# Design review: a nanobody against a bdelloid DED domain-containing protein

Target, a DED domain-containing protein from Bdelloidea: MDQNSLRLRTLLIDIGDKLSNDDRITLGFLLADDVPRRDLDTIARDKRTSMNIIWETLINRQKITPENVDYLILRLENIRRMDLVRQLKQYSSTVKSGNPVVKSSTSSDLFNRIDP

Starting nanobody (VHH): EVQVVESGGGLVQPGGSLRLSCAASGFTSSSDLLAMGWYRQAPGNQHERVAIIARDGSTEYPDSVKGRFTISRDNAKNTGYLQMNSLKSEDTAVYYCAAVIKRGGPLMYWGQGTQVTVSS

In silico complex, binder last:
Amino acid sequence: MDQNSLRLRTLLIDIGDKLSNDDRITLGFLLADDVPRRDLDTIARDKRTSMNIIWETLINRQKITPENVDYLILRLENIRRMDLVRQLKQYSSTVKSGNPVVKSSTSSDLFNRIDP
Amino acid sequence: EVQVVESGGGLVQPGGSLRLSCAASGFTSSSDLLAMGWYRQAPGNQHERVAIIARDGSTEYPDSVKGRFTISRDNAKNTGYLQMNSLKSEDTAVYYCAAVIKRGGPLMYWGQGTQVTVSS
């Protein structure tokens, strides 16, 4: 089990928990080319746990990888969930830098002035 | 390039009616317009889905508007319509059209919004 794959799946569970029913229905239209219809129909029926099935489908088809979540960022931007977009961009930044720092936008701990 | 433009908003009394229009353009074929929808946002809230119509004509409404609102589309004009009847003060919001258009993969394109105010 790859640690980056575990981090991605943990993040996706959190993202899925934050999607409203309307978000899930709207997102289903954006996934139509990449997710089988039977799985998309579960989103339309308001079942939260169905998002985990959708995430695994996207991972298996390599639309989302531990190194690249841009597919999902674009779609969350499309449905105007900018809070989730910021969360994904923070994840993407930590994966690319190799630094597992997850901090608020306040710069008290991350400011270089403290370090040197 | 892709444009989605709403019109038809305004001020109306409770119990009144409005018809919103949504024109989508900037794509080659009407078959690429997979769905059109209407969403609304009151201050301080997230977008709420109001109506969706798919290319095959199937529709979906939340319970809050079912029976009062009707979505339709004219595929020849790439235009969608939202007929809003029996309007209530809680329907006051900015209404956004959104179109799902396939350019490579499907993406949603949003209009600028049109204000609907239901007030006596």

The site on the target was mostly helical. I25, T26, F29, L30 and A32 formed a largely nonpolar stretch, accompanied by the charged D22, D33 and R37. A second segment contributed L74, R75, N78, I79 and R80. Only D33 and R80 lay in loops.

The structures and binding effects described here, however plausible, were computed rather than measured. Residues are numbered sequentially along each chain, with no antibody numbering scheme. Each round mutated the best design so far, called the reference. The first reference was the starting nanobody, which could not be placed on the target with confidence.

## CDR3 and CDR2 on either side of target F29

Round 1 paired K102H/L107E in CDR3, with no predicted effect on binding. The new H102 lay against target D33 and hydrogen-bonded to it, while E107 only grazed target L30 and N78. These contacts brought no evident advantage, and the starting design remained the reference.

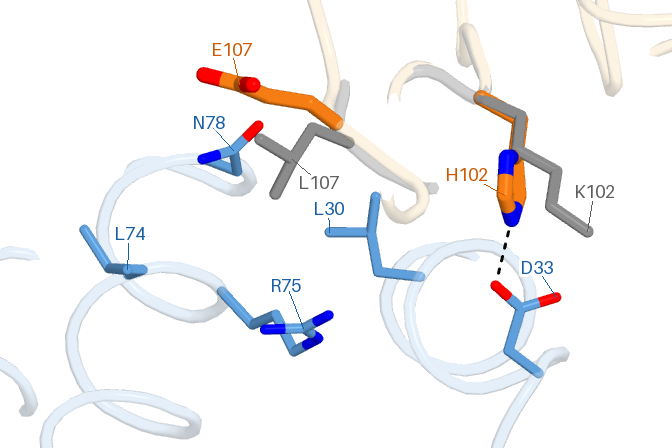
K102H/L107E near target L30, D33, L74, R75 and N78, with old side chains gray, new ones orange and target residues blue. These views use one predicted model apiece and draw its polar contacts as dashes; the text counts only contacts that most of the models share.

Round 2 made I52F/E60H in CDR2, and the prediction was stronger binding. The nanobody now took a defined pose, with F52 against target I25, T26 and F29, and H60 against I25. Either the added ring at 52 or the removal of a negative charge beside nonpolar I25 could have helped. Both mutations were carried forward.

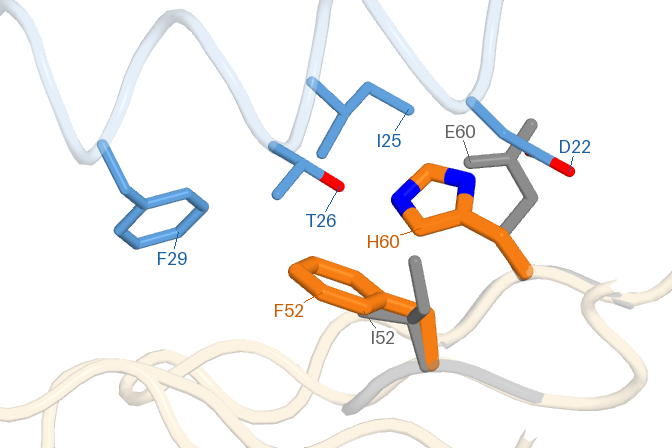
I52F/E60H beside target D22, I25, T26 and F29, with the old binder laid onto the new pose.

In round 3, introducing P106T into CDR3 left the computed affinity about the same. Proline had rested on target F29 and L30; threonine kept L30 and hydrogen-bonded to D33 through both side chain and backbone. Binder L107 gained contact with target N78, while F52 lost target I25. Gains and losses may have cancelled, and proline stayed.

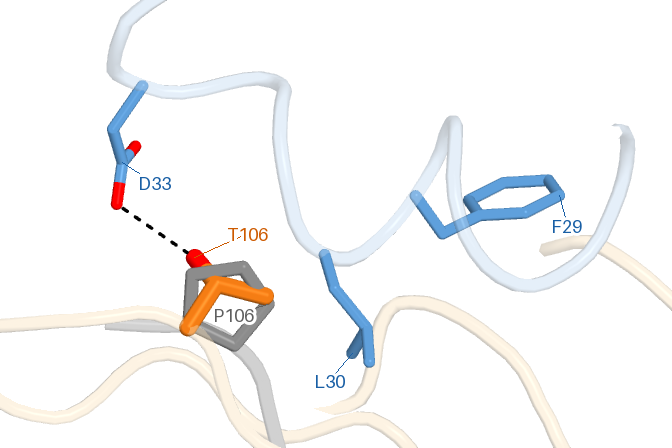
P106T beside target F29, L30 and D33.

## The three CDRs around target T26, F29 and N78

The round 4 variant, L34H/H60M/M108N, changed all three CDRs and was modelled as a poorer binder. It had no reliable pose and was dropped. In the reference, L34 had brushed target F29, H60 had met I25, and M108 had packed against T26, N78 and I79, its backbone bonded to N78. A short, polar asparagine might have filled that space poorly, but the mutations were not tested separately.

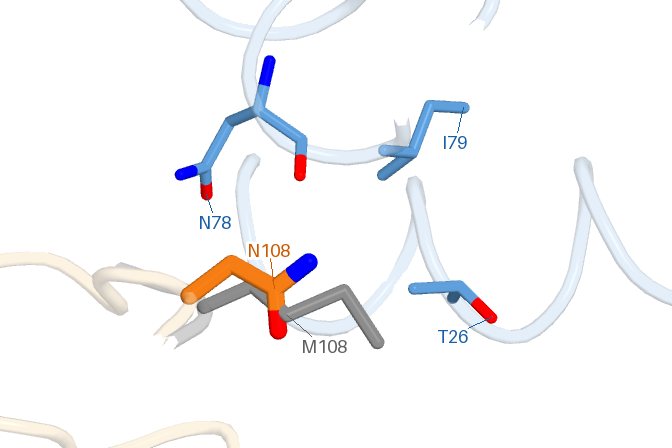
M108N near target T26, N78 and I79, with the variant laid onto the earlier design's pose.

Round 5 tested F52V alone, and its predicted hold on the target was looser than the reference's. The CDR2 phenylalanine had spanned target I25, T26 and F29, whereas valine left the pose uncertain. The smaller side chain probably covered too little of the helix to support that pose, and F52 stayed.

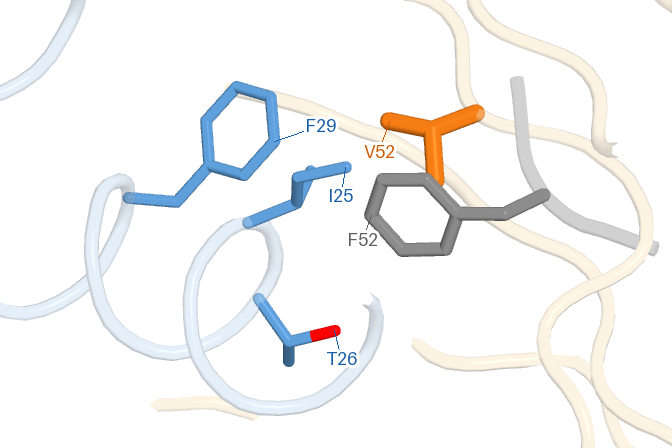
F52V beside target I25, T26 and F29.

In round 6, the sequence containing F52S/L107Y was predicted to bind about as tightly as the reference. S52 made no lasting contact, while Y107 settled against target N78, which leucine had only skimmed. The pose shifted, costing binder R49 its hydrogen bond to target T26 and A54 its contact with F29. Tyrosine may have offset the lost CDR2 packing. Neither mutation was kept.

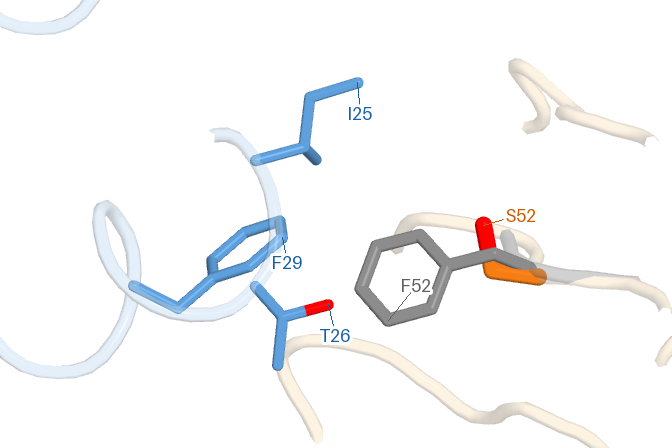
F52S beside target I25, T26 and F29.

Round 7 combined L34V/A35F/H60W, with an unfavorable predicted effect. No dependable pose emerged, and the variant was set aside. In the reference, A35 in CDR1 already touched target F29 and H60 touched I25, so larger rings may have crowded the helix. The contribution of L34V could not be separated.

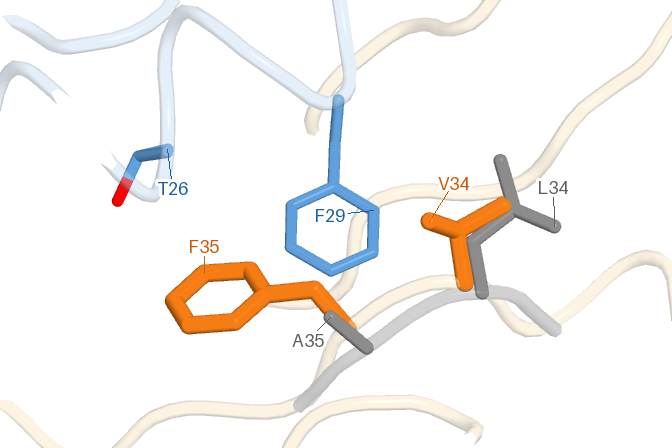
L34V/A35F near target T26 and F29, with the variant laid onto the earlier design's pose.

Round 8 tried H60V/M108Y, which was predicted to weaken binding and was not kept. The pose again became uncertain. Valine may have fallen short of target I25, or a rigid tyrosine may have fitted badly where flexible methionine had lain against target T26, N78 and I79.

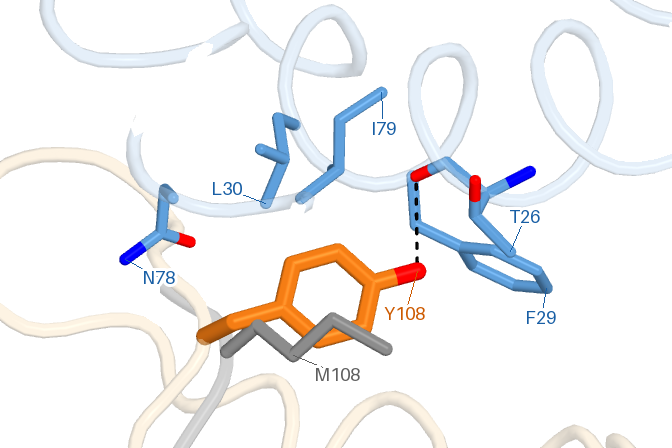
M108Y among target T26, F29, L30, N78 and I79.

In round 9, introducing F52I/A54G/V100I increased the computed affinity. Back at isoleucine, residue 52 kept target T26 and F29 but gave up I25. G54 in CDR2 scarcely reached F29, which alanine had packed against, and I100 in CDR3 met target F29 and L30 as valine had. More bulk at 100 and less at 54 may have improved the fit around F29. All three mutations entered the reference.

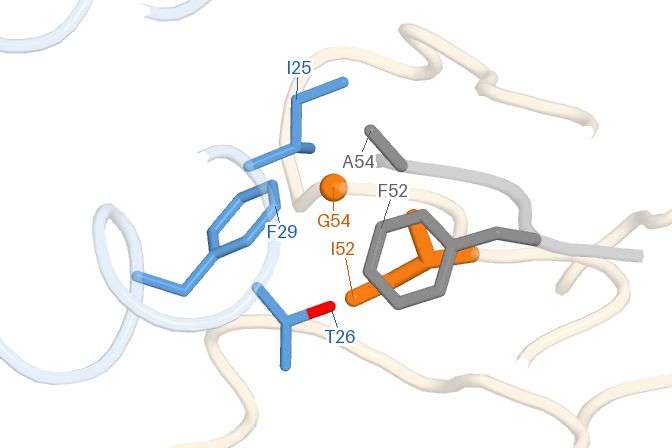
F52I/A54G beside target I25, T26 and F29.

## The D33 edge and the neighboring helices

The round 10 variant, L34K/P106H, behaved in the predictions as an improved binder and became the reference. Proline had by then rested on target L30 and D33. Histidine kept both, reached A32, hydrogen-bonded to D33 and made a backbone hydrogen bond to target R75. K34 in CDR1 had no persistent contact, and framework H47 lost its hydrogen bond to target R80. The contacts pointed toward residue 106, although neither mutation was isolated.

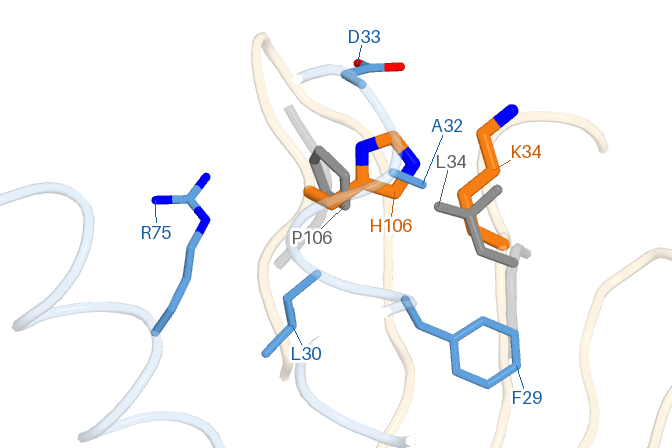
L34K/P106H near target F29, L30, A32, D33 and R75.

Round 11 made I52F on its own, and the modelled hold was far looser than the reference's. The ring reached target I25 and kept F29 but left T26. Although binder M108 picked up T26, D56 lost a salt bridge to target R37, and H106 lost its packing on D33 and its bond to R75. In this background the ring apparently disturbed contacts well beyond its own, so I52 stayed. The result also suggested that E60H had mattered in round 2, though the surrounding residues had since changed.

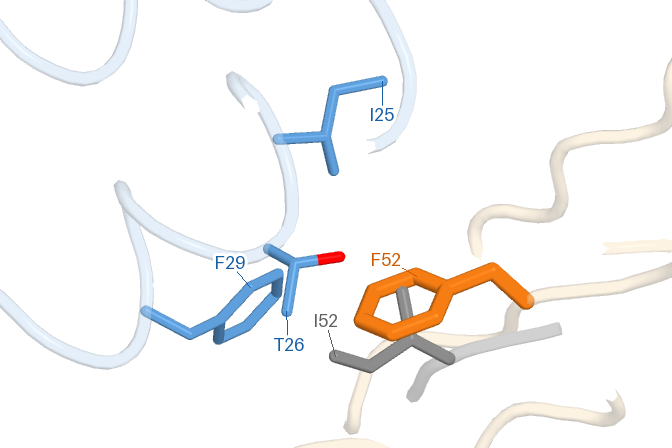
I52F beside target I25, T26 and F29.

In round 12, the sequence containing G54I/L107M was computed to bind much more loosely and was discarded. I54 pressed against target F29, while M107 gave up leucine's contact with target L74 and only brushed L30 and N78. Framework Y39 and H47 gained hydrogen bonds, but I52 lost target T26, I100 lost L30, and D56 lost its bridge to R37. Crowding at 54, the lost L74 contact, or both could have been responsible.

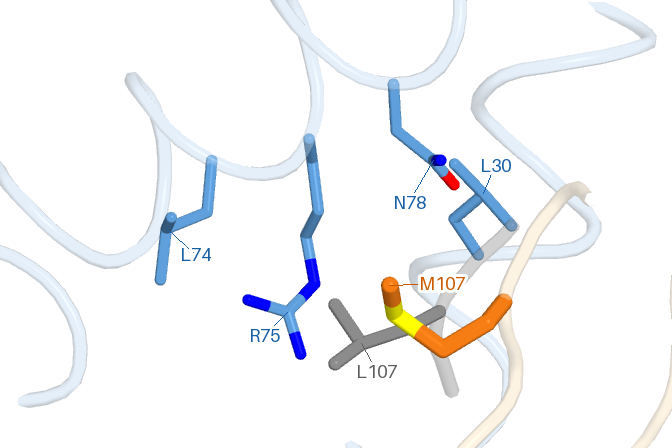
L107M near target L30, L74, R75 and N78.

Round 13 placed K102T/L107S in CDR3, with a strongly unfavorable predicted effect. K102 had formed a salt bridge with target D33, and L107 had leaned on target L74; the short, neutral replacements did neither. The backbone bonds from binder H106 to R75 and from M108 to N78 also disappeared, suggesting that the loop sat less securely despite new contacts with target T26. The reference stood.

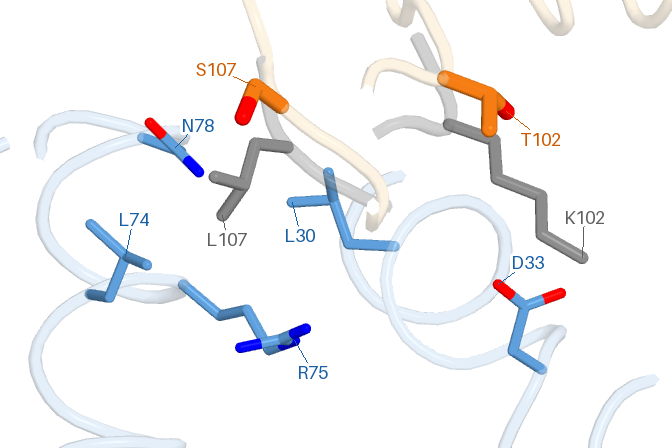
K102T/L107S near target L30, D33, L74, R75 and N78.

## CDR3 residue 106 between target D33 and R75

Round 14 tested H106W, and the prediction was much weaker binding. Tryptophan retained target L30 and D33, including the hydrogen bond, but lost A32 and the backbone bond to R75. Elsewhere, binder K34 reached target F29, and Y39 bonded to T26 as I52 left it. The bulky indole probably displaced the loop, and it was not adopted.

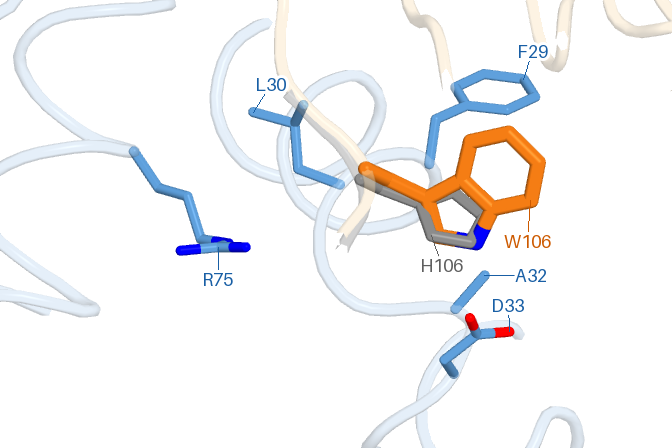
H106W among target F29, L30, A32, D33 and R75.

In round 15, introducing H106R increased the predicted affinity. Arginine gave up target A32 but kept the packing on L30 and D33 and the backbone bond to R75. It also formed a salt bridge with D33 and a hydrogen bond to the backbone of F29, while binder K102 came to rest against D33. A long, flexible, positive side chain seemed to suit this acidic edge, and R106 was carried forward.

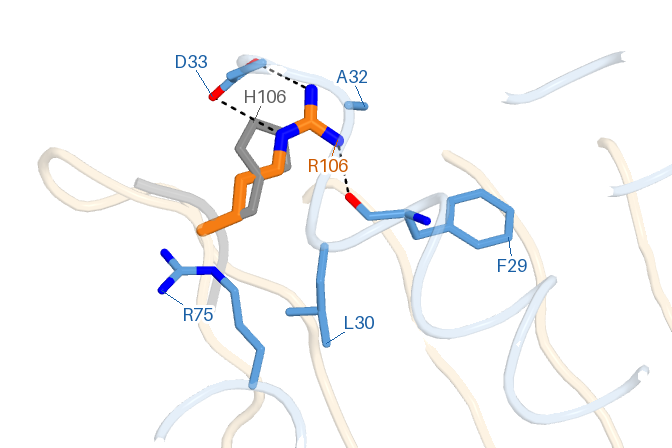
H106R among target F29, L30, A32, D33 and R75.

The round 16 variant, H60R/R106T, was modelled as a severely compromised binder and was dropped. R60 in CDR2 kept target I25 but lost histidine's contact with F29. T106 still hydrogen-bonded to target D33 and R75, yet lacked arginine's salt bridge, packing and bond to F29. Binder I52 also left target T26. New framework hydrogen bonds to T26 and R80 apparently could not compensate, and either mutation may have contributed.

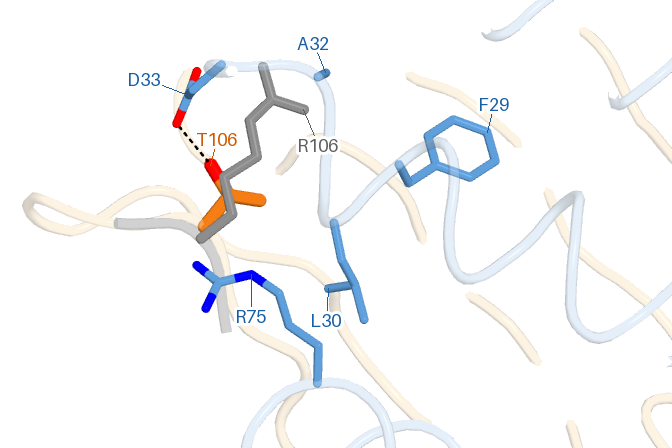
R106T among target F29, L30, A32, D33 and R75.

## The whole interface

The best design came from round 15. It differed from the start by L34K/A54G/E60H/V100I/P106R, had a confident pose, and was predicted to bind far better.

Final nanobody: EVQVVESGGGLVQPGGSLRLSCAASGFTSSSDLKAMGWYRQAPGNQHERVAIIGRDGSTHYPDSVKGRFTISRDNAKNTGYLQMNSLKSEDTAVYYCAAIIKRGGRLMYWGQGTQVTVSS

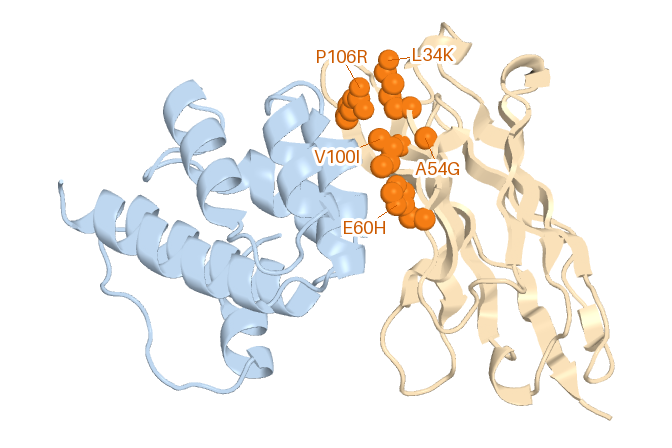
The final complex, with the target pale blue, the binder pale orange and side chains that differ from the start as orange spheres.

The predictions favored a close, largely nonpolar fit around target F29, supplied by binder A35, I52, H60 and I100, with glycine at 54. Isoleucine was much preferred to phenylalanine at 52 in the later background. Every variant that replaced H60, or put a bulky residue at 35 or 54, fared worse, though each carried other mutations.

At target D33, the predictions favored positive side chains, with salt bridges from both K102 and R106. The clearest evidence was at 106, where single mutations put arginine above histidine and tryptophan far below it.

Along the second segment, the favored design kept nonpolar L107 against target L74 and flexible M108 against N78, with CDR3 backbone bonds to R75 and N78. The unvaried framework completed the interface: R49 paired with target D22 and bonded to T26, while H47 and W110 lay against R80. Overall, the predictions favored preserving these contacts and avoiding extra bulk around F29, tryptophan at 106, and short polar residues at 102 and 107 together.